The binder covered a mostly helical patch on a DUF4440 domain-containing protein from Nocardia, where alanine and glycine lay among larger hydrophobic side chains and a scattering of polar and charged ones. The binder was a nanobody, and it met this surface with its framework as well as its three CDR loops. All structures and binding outcomes described here were computed predictions, with no experiment behind them.

Target sequence: MSAHPHLADVVAALHFDLAEWMSSNAPPKVFDRFANALHDTFSAVTTVGQVVDRDTLLAGVWSAKNSQPGLEIEVTDFEELAHSGKIVTVRFVAENSMAGLRTRRLVTAILFVADHGYLWRSVHETAVPAAE

Starting nanobody: DVQLVESGGGLVQAGGSLRLSCAASGFTFSDYIMYWGRQAPGKGREWVSFILPDGNDTAYASSVKGRFTISRDNAKNTLYLQMNNLKPEDTALYYCAKVSEDEGGNWTSSWGQGTQVTVSS

This is the structural model for those sequences.
Amino acid sequence: MSAHPHLADVVAALHFDLAEWMSSNAPPKVFDRFANALHDTFSAVTTVGQVVDRDTLLAGVWSAKNSQPGLEIEVTDFEELAHSGKIVTVRFVAENSMAGLRTRRLVTAILFVADHGYLWRSVHETAVPAAE
Amino acid sequence: DVQLVESGGGLVQAGGSLRLSCAASGFTFSDYIMYWGRQAPGKGREWVSFILPDGNDTAYASSVKGRFTISRDNAKNTLYLQMNNLKPEDTALYYCAKVSEDEGGNWTSSWGQGTQVTVSS
């Protein structure tokens, strides 16, 4: 169906919005786009092995507005691992950079196919050494 | 021992208003982000509104913007939610929550038991 954007672009857009929110005095609509991309049952496994539910993540992201000036998040090595019905599994690398610090994580994520896009169902992040 | 006690729920007709309160104790209320969430029967929890420690920055879920107002009184350790123009789809258990950051930089929430809001058509 032609109504769905490319999955790699979906992944990049989510991380771009997150970085814009955290790196600047972004307008509330940037937060809204990020929040509305998450399914109501969303959860994340963070790089320290903690499960964070949707509401807790969103409260934290809201509070982090403009807290990391210069933050950029680059998404690379995108792979679609599986697509079965309305469930899609992807893997990619996300790398945060700010003030000379780089943190890199390998992410496996599950998305639901919705009528006009995707909703993020879960992510599992594992910390890896930063790229040189 | 964080304690959050919600009150002010009840039965109200569509178009009506309610004001919810959350009494907080066991922590320095003015240091923390607070939020209201809700859980409708058979559904997952969803956020309703966030408020930063100083009370000046707020966010609202799109479904409640323009109808609900979050506020806090840091002197009274109390969080509020003014709900206007209520709709049947606002029927839910409403709970207040405190957001903390653990030693590893991860966010966690502590919740109250909630107060029921039922909106009849």

Residues are numbered sequentially along each chain, not by an antibody scheme. In the starting model, the binder's Phe50 and Leu52 lay against target Trp62, while the binder's Trp107 covered target Leu57, Gly60 and Val61. Each trial made one swap in the incumbent, the best design up to that point, and was judged against it.

The first trial was Ser109Thr in CDR3, and the computed result was weaker binding. The serine had rested against target Thr56 and formed a hydrogen bond with it. Threonine keeps the hydroxyl but adds a methyl group, and this variant could not be placed reliably on the target. The site may have had little room for a branched side chain.

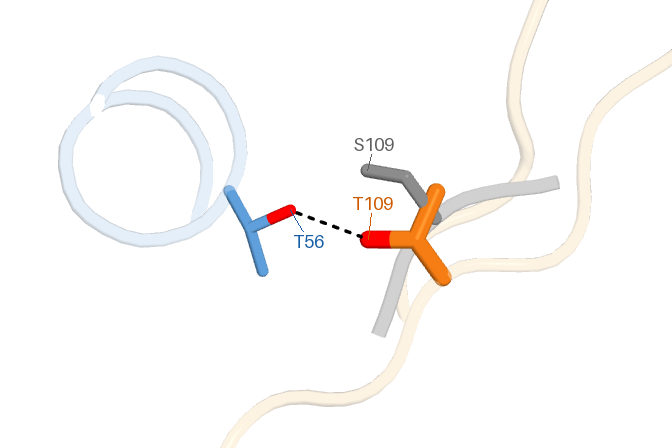
Ser109Thr beside target Thr56, with the old side chain in gray, the new one in orange and the target in blue. The close-ups each come from a single predicted structure, whose polar contacts are dashed; the text goes by what most predictions agree on, which may be fewer bonds.

The Asp102His variant, also in CDR3, was dropped because it was predicted to bind worse. The aspartate had only grazed target Gln50, and with histidine the binding arrangement became uncertain. The swap both removed a negative charge and introduced a ring, but so faint an original contact did little to explain the loss.

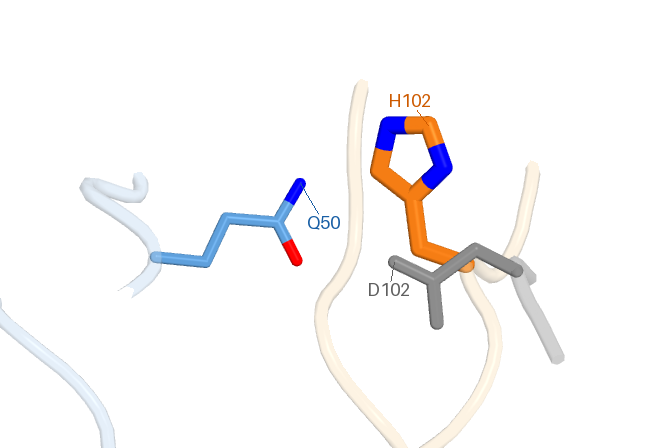
Asp102His near target Gln50, with the variant superimposed on the earlier design's pose.

Given Ile33Thr in CDR1, the variant was expected to surpass the incumbent by a wide margin. Isoleucine had pressed against target Ser63, whereas threonine only brushed that residue and target Ala59. Lighter contact alone did not account for the gain, although a smaller, polar side chain plausibly made a better neighbor for the serine hydroxyl. Thr33 was carried forward.

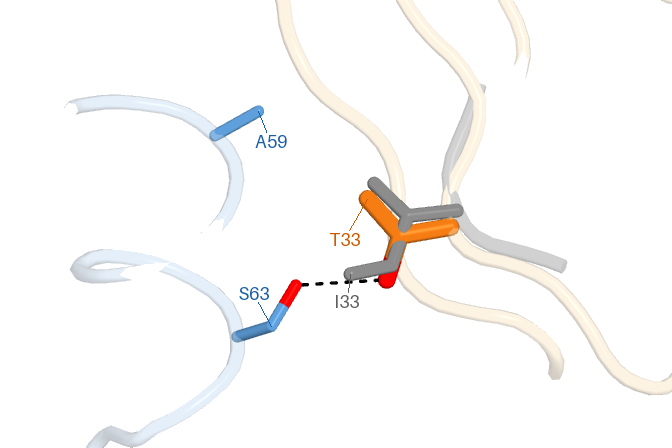
Ile33Thr with target Ala59 and Ser63.

For Phe50Leu in CDR2, the calculation gave weaker binding. The phenylalanine ring had occupied a hydrophobic patch formed by target Phe31, Leu58, Ala59 and Trp62. Leucine lost touch with target Leu58 while keeping the others, which suggested that it had suitable chemistry but did not fill the space as well.

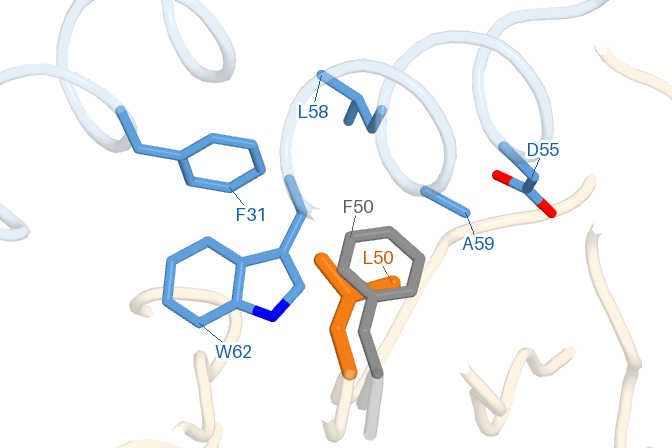
Phe50Leu among target Phe31, Asp55, Leu58, Ala59 and Trp62.

The Ser109Asp variant was discarded, with far worse predicted binding. Where serine had hydrogen-bonded to target Thr56, aspartate yielded no dependable model of the complex. Repulsion from the nearby target Asp53 and Asp55 may have contributed. Since neutral threonine had also lost ground, the position probably favored serine's small size as well as its lack of charge.

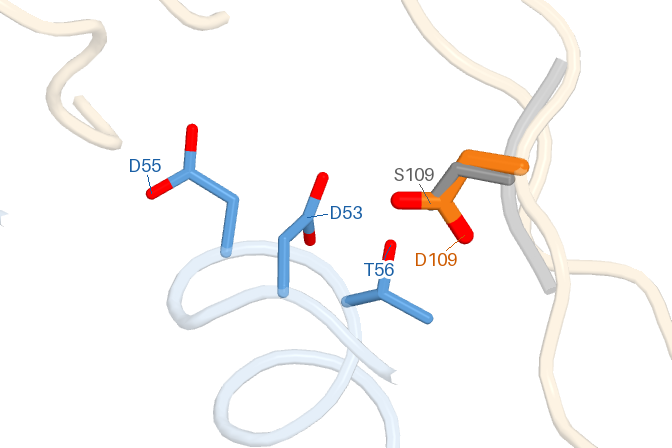
Ser109Asp near target Asp53, Asp55 and Thr56, with the variant superimposed on the earlier design's pose.

With Asp102Ser, the variant was expected to bind about as well as the incumbent, which stayed in place. Serine skimmed target Gln50 much as aspartate had. The negative charge therefore seemed dispensable, and the earlier result with histidine more likely reflected the bulk or shape of its ring.

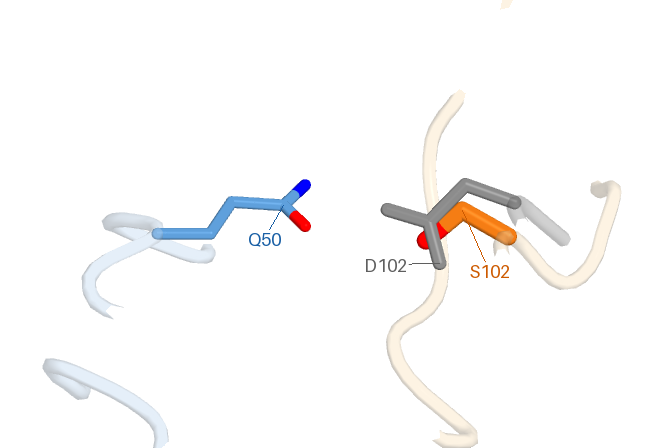
Asp102Ser beside target Gln50.

Computed binding for Phe50Tyr was much weaker. Tyrosine retained the packing against target Phe31, Leu58, Ala59 and Trp62 and added hydrogen bonds to the backbone of target Asp55 and Ala59. Elsewhere, binder Asp57 gained a salt bridge to target Lys65. These contacts did not explain the loss. One possibility was that burying a hydroxyl in a snug hydrophobic site cost more than the new bonds repaid.

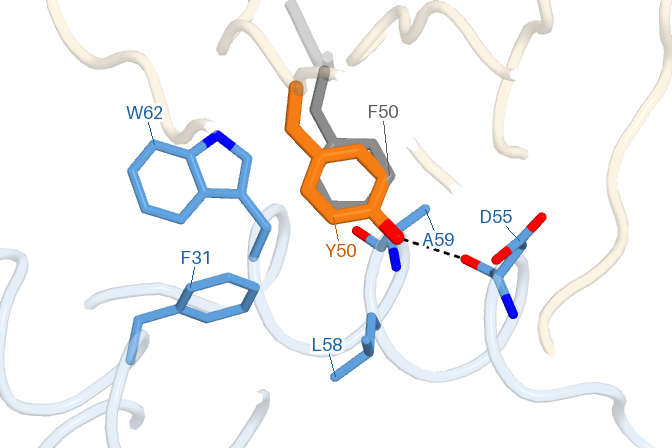
Phe50Tyr among target Phe31, Asp55, Leu58, Ala59 and Trp62.

The Tyr35Val variant in CDR1 was set aside as a far poorer predicted binder. The tyrosine had lain against target Asp55 and Ala59, and with valine no trustworthy placement emerged. A short, branched side chain probably could not span the distance to the helix that the ring had bridged.

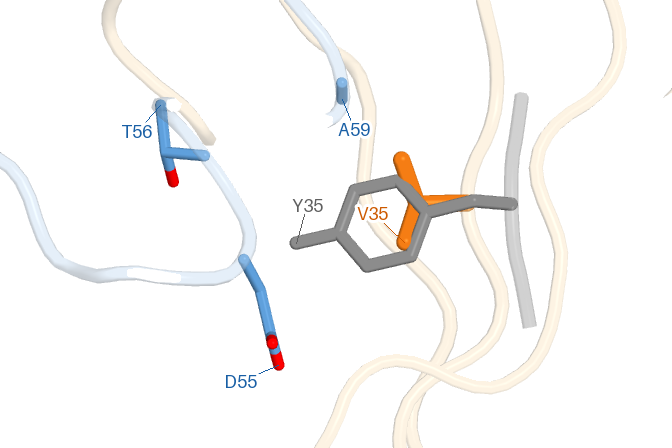
Tyr35Val with target Asp55, Thr56 and Ala59.

Given Leu52Met in CDR2, the variant was expected to bind far more tightly than the incumbent. Methionine preserved leucine's contacts with target Trp62 and Ser63 and extended to target Lys65. Binder Asp57 also came to rest against target Trp62 and formed a salt bridge with target Lys65. The longer, unbranched side chain may have let this part of the loop settle more closely on the helix. Met52 joined Thr33 in the new incumbent.

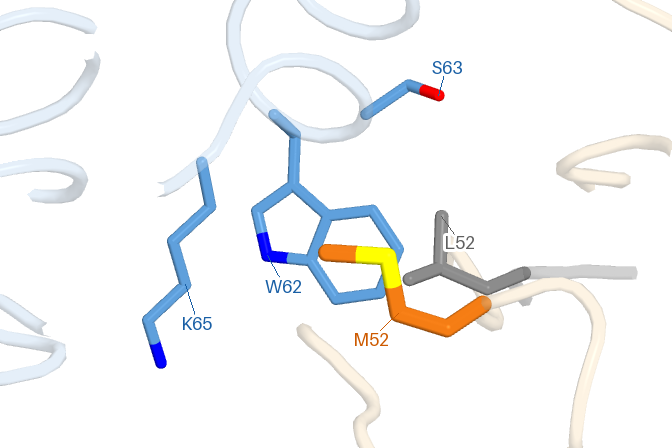
Leu52Met with target Trp62, Ser63 and Lys65.

The calculation for Asp57Ile in CDR2 returned much weaker binding. Aspartate had contacted target Trp62 and paired with the positive charge of target Lys65, while the isoleucine variant had no well-defined position on the target. Isoleucine cannot form a salt bridge, so the loss of that charge pair was a reasonable explanation.

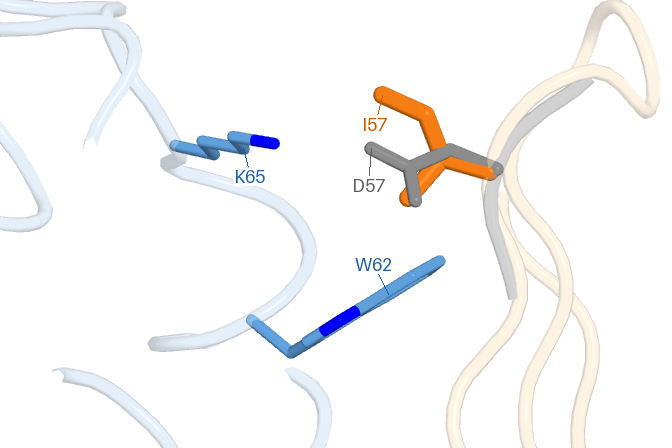
Asp57Ile near target Trp62 and Lys65, with the variant superimposed on the earlier design's pose.

Phe50Tyr was then tried in the design carrying Met52, and was dropped again for far worse predicted binding. As before, tyrosine kept the ring's hydrophobic partners and hydrogen-bonded to the backbone of target Asp55 and Ala59. This time, binder Trp47 lost its contact with target Phe31. The same outcome in both backgrounds suggested that the hydroxyl itself was poorly accommodated.

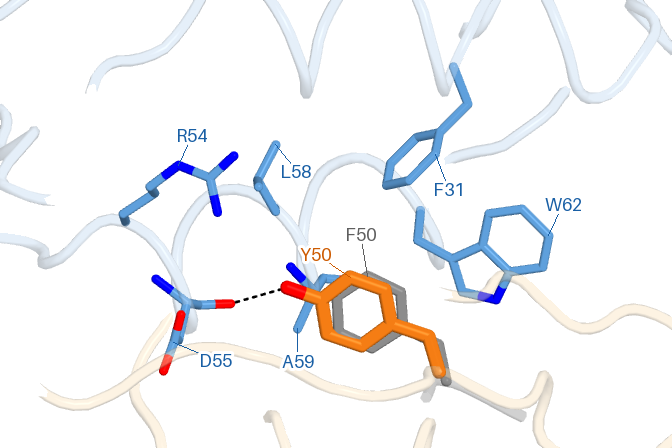
Phe50Tyr among target Phe31, Arg54, Asp55, Leu58, Ala59 and Trp62.

With Asn106His in CDR3, the variant was expected roughly to equal the incumbent. Asparagine's hydrogen bond to target Thr46 gave way to histidine packing against target Thr46 and Val48, and binder Arg45 gained a salt bridge to target Asp53. The gains and the loss apparently balanced, and Asn106 was retained.

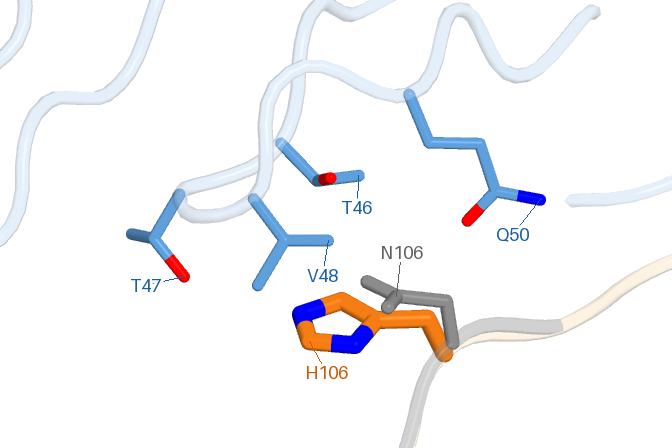
Asn106His with target Thr46, Thr47, Val48 and Gln50.

For Val99Asn in CDR3, computed binding fell sharply. Valine had sat against target Ala59, but asparagine found no consistent partner, and binder Met52 lost contact with target Lys65. An amide was probably a poor match for the alanine's methyl group, which offers no hydrogen bond to replace those made with water.

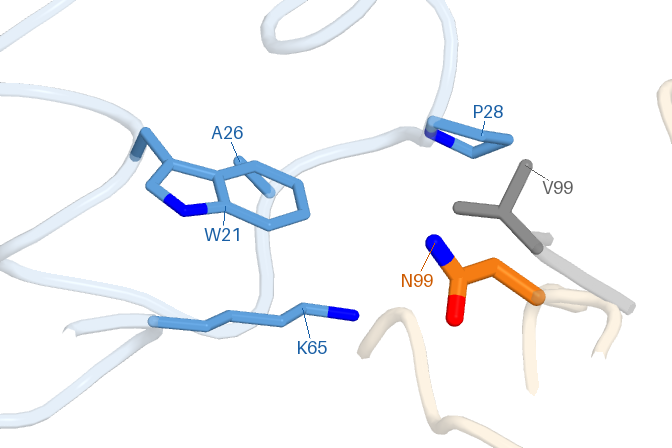
Val99Asn with target Trp21, Ala26, Pro28 and Lys65, the old binder superimposed on the new pose.

The Phe50Trp variant was rejected, being predicted to bind far worse. Tryptophan touched the same target residues as phenylalanine, but binder Trp47 lost its packing against target Phe31 and Leu58. Binder Thr33 also lost the hydrogen bond that it made to target Ser63 in the incumbent. The larger ring system seemed to fit only by displacing its neighbors from the target.

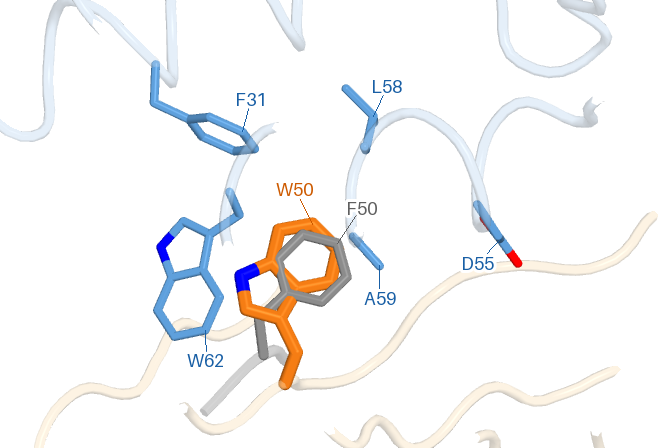
Phe50Trp among target Phe31, Asp55, Leu58, Ala59 and Trp62.

Given Val99Leu, the variant was expected to surpass the incumbent in binding, and the swap was kept. Leucine maintained the contact with target Ala59 and reached target Gly60 as well. Glycine leaves the helix backbone exposed, and a longer hydrophobic side chain plausibly covered it better. Binder Met52 lost contact with target Lys65, just as it had with Val99Asn, so that loss was unlikely to be the main reason asparagine fared badly.

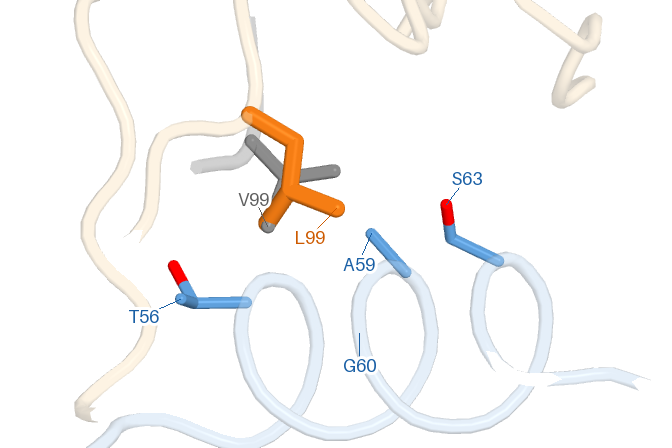
Val99Leu with target Thr56, Ala59, Gly60 and Ser63.

The best design overall combined Ile33Thr, Leu52Met and Val99Leu. It was predicted to bind far better than the starting nanobody, and its interface was modelled with confidence.

Final sequence: DVQLVESGGGLVQAGGSLRLSCAASGFTFSDYTMYWGRQAPGKGREWVSFIMPDGNDTAYASSVKGRFTISRDNAKNTLYLQMNNLKPEDTALYYCAKLSEDEGGNWTSSWGQGTQVTVSS

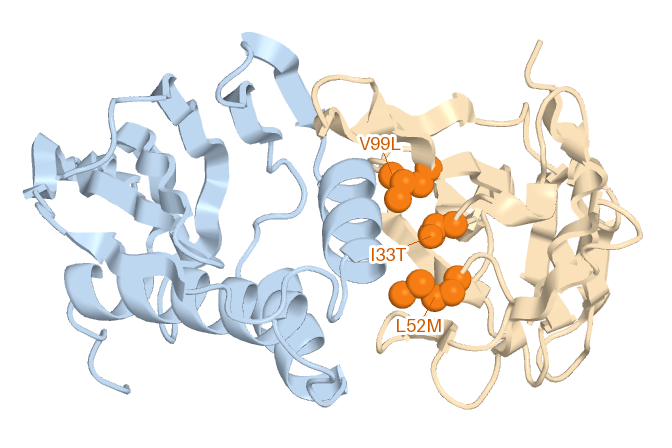
The final complex, with the target in pale blue, the binder in pale orange and the side chains that differ from the start as orange spheres.

The predictions favored a closely fitted hydrophobic center over the target helix. At binder position 50, facing target Phe31, Leu58, Ala59 and Trp62, they preferred phenylalanine to the smaller leucine, the more polar tyrosine and the larger tryptophan. Around it, they favored side chains with reach: tyrosine at 35 against target Ala59, leucine at 99 over target Ala59 and Gly60, and flexible methionine at 52 beside target Trp62 and Ser63. Binder Trp47 and Trp107 extended this packing in the final model, although neither was varied.

Among the binder's polar positions, the predictions favored small hydroxyl-bearing residues, with threonine at 33 bonding to target Ser63 and serine at 109 bonding to target Thr56, together with aspartate at 57 opposite target Lys65. Position 102 tolerated serine and position 106 tolerated histidine, without benefit. The models argued against extra bulk or negative charge at 109, histidine at 102, a short side chain at 35, a hydrophobic replacement at 57 and a polar one at 99. They also disfavored a hydroxyl on the ring at 50, even though it formed new hydrogen bonds.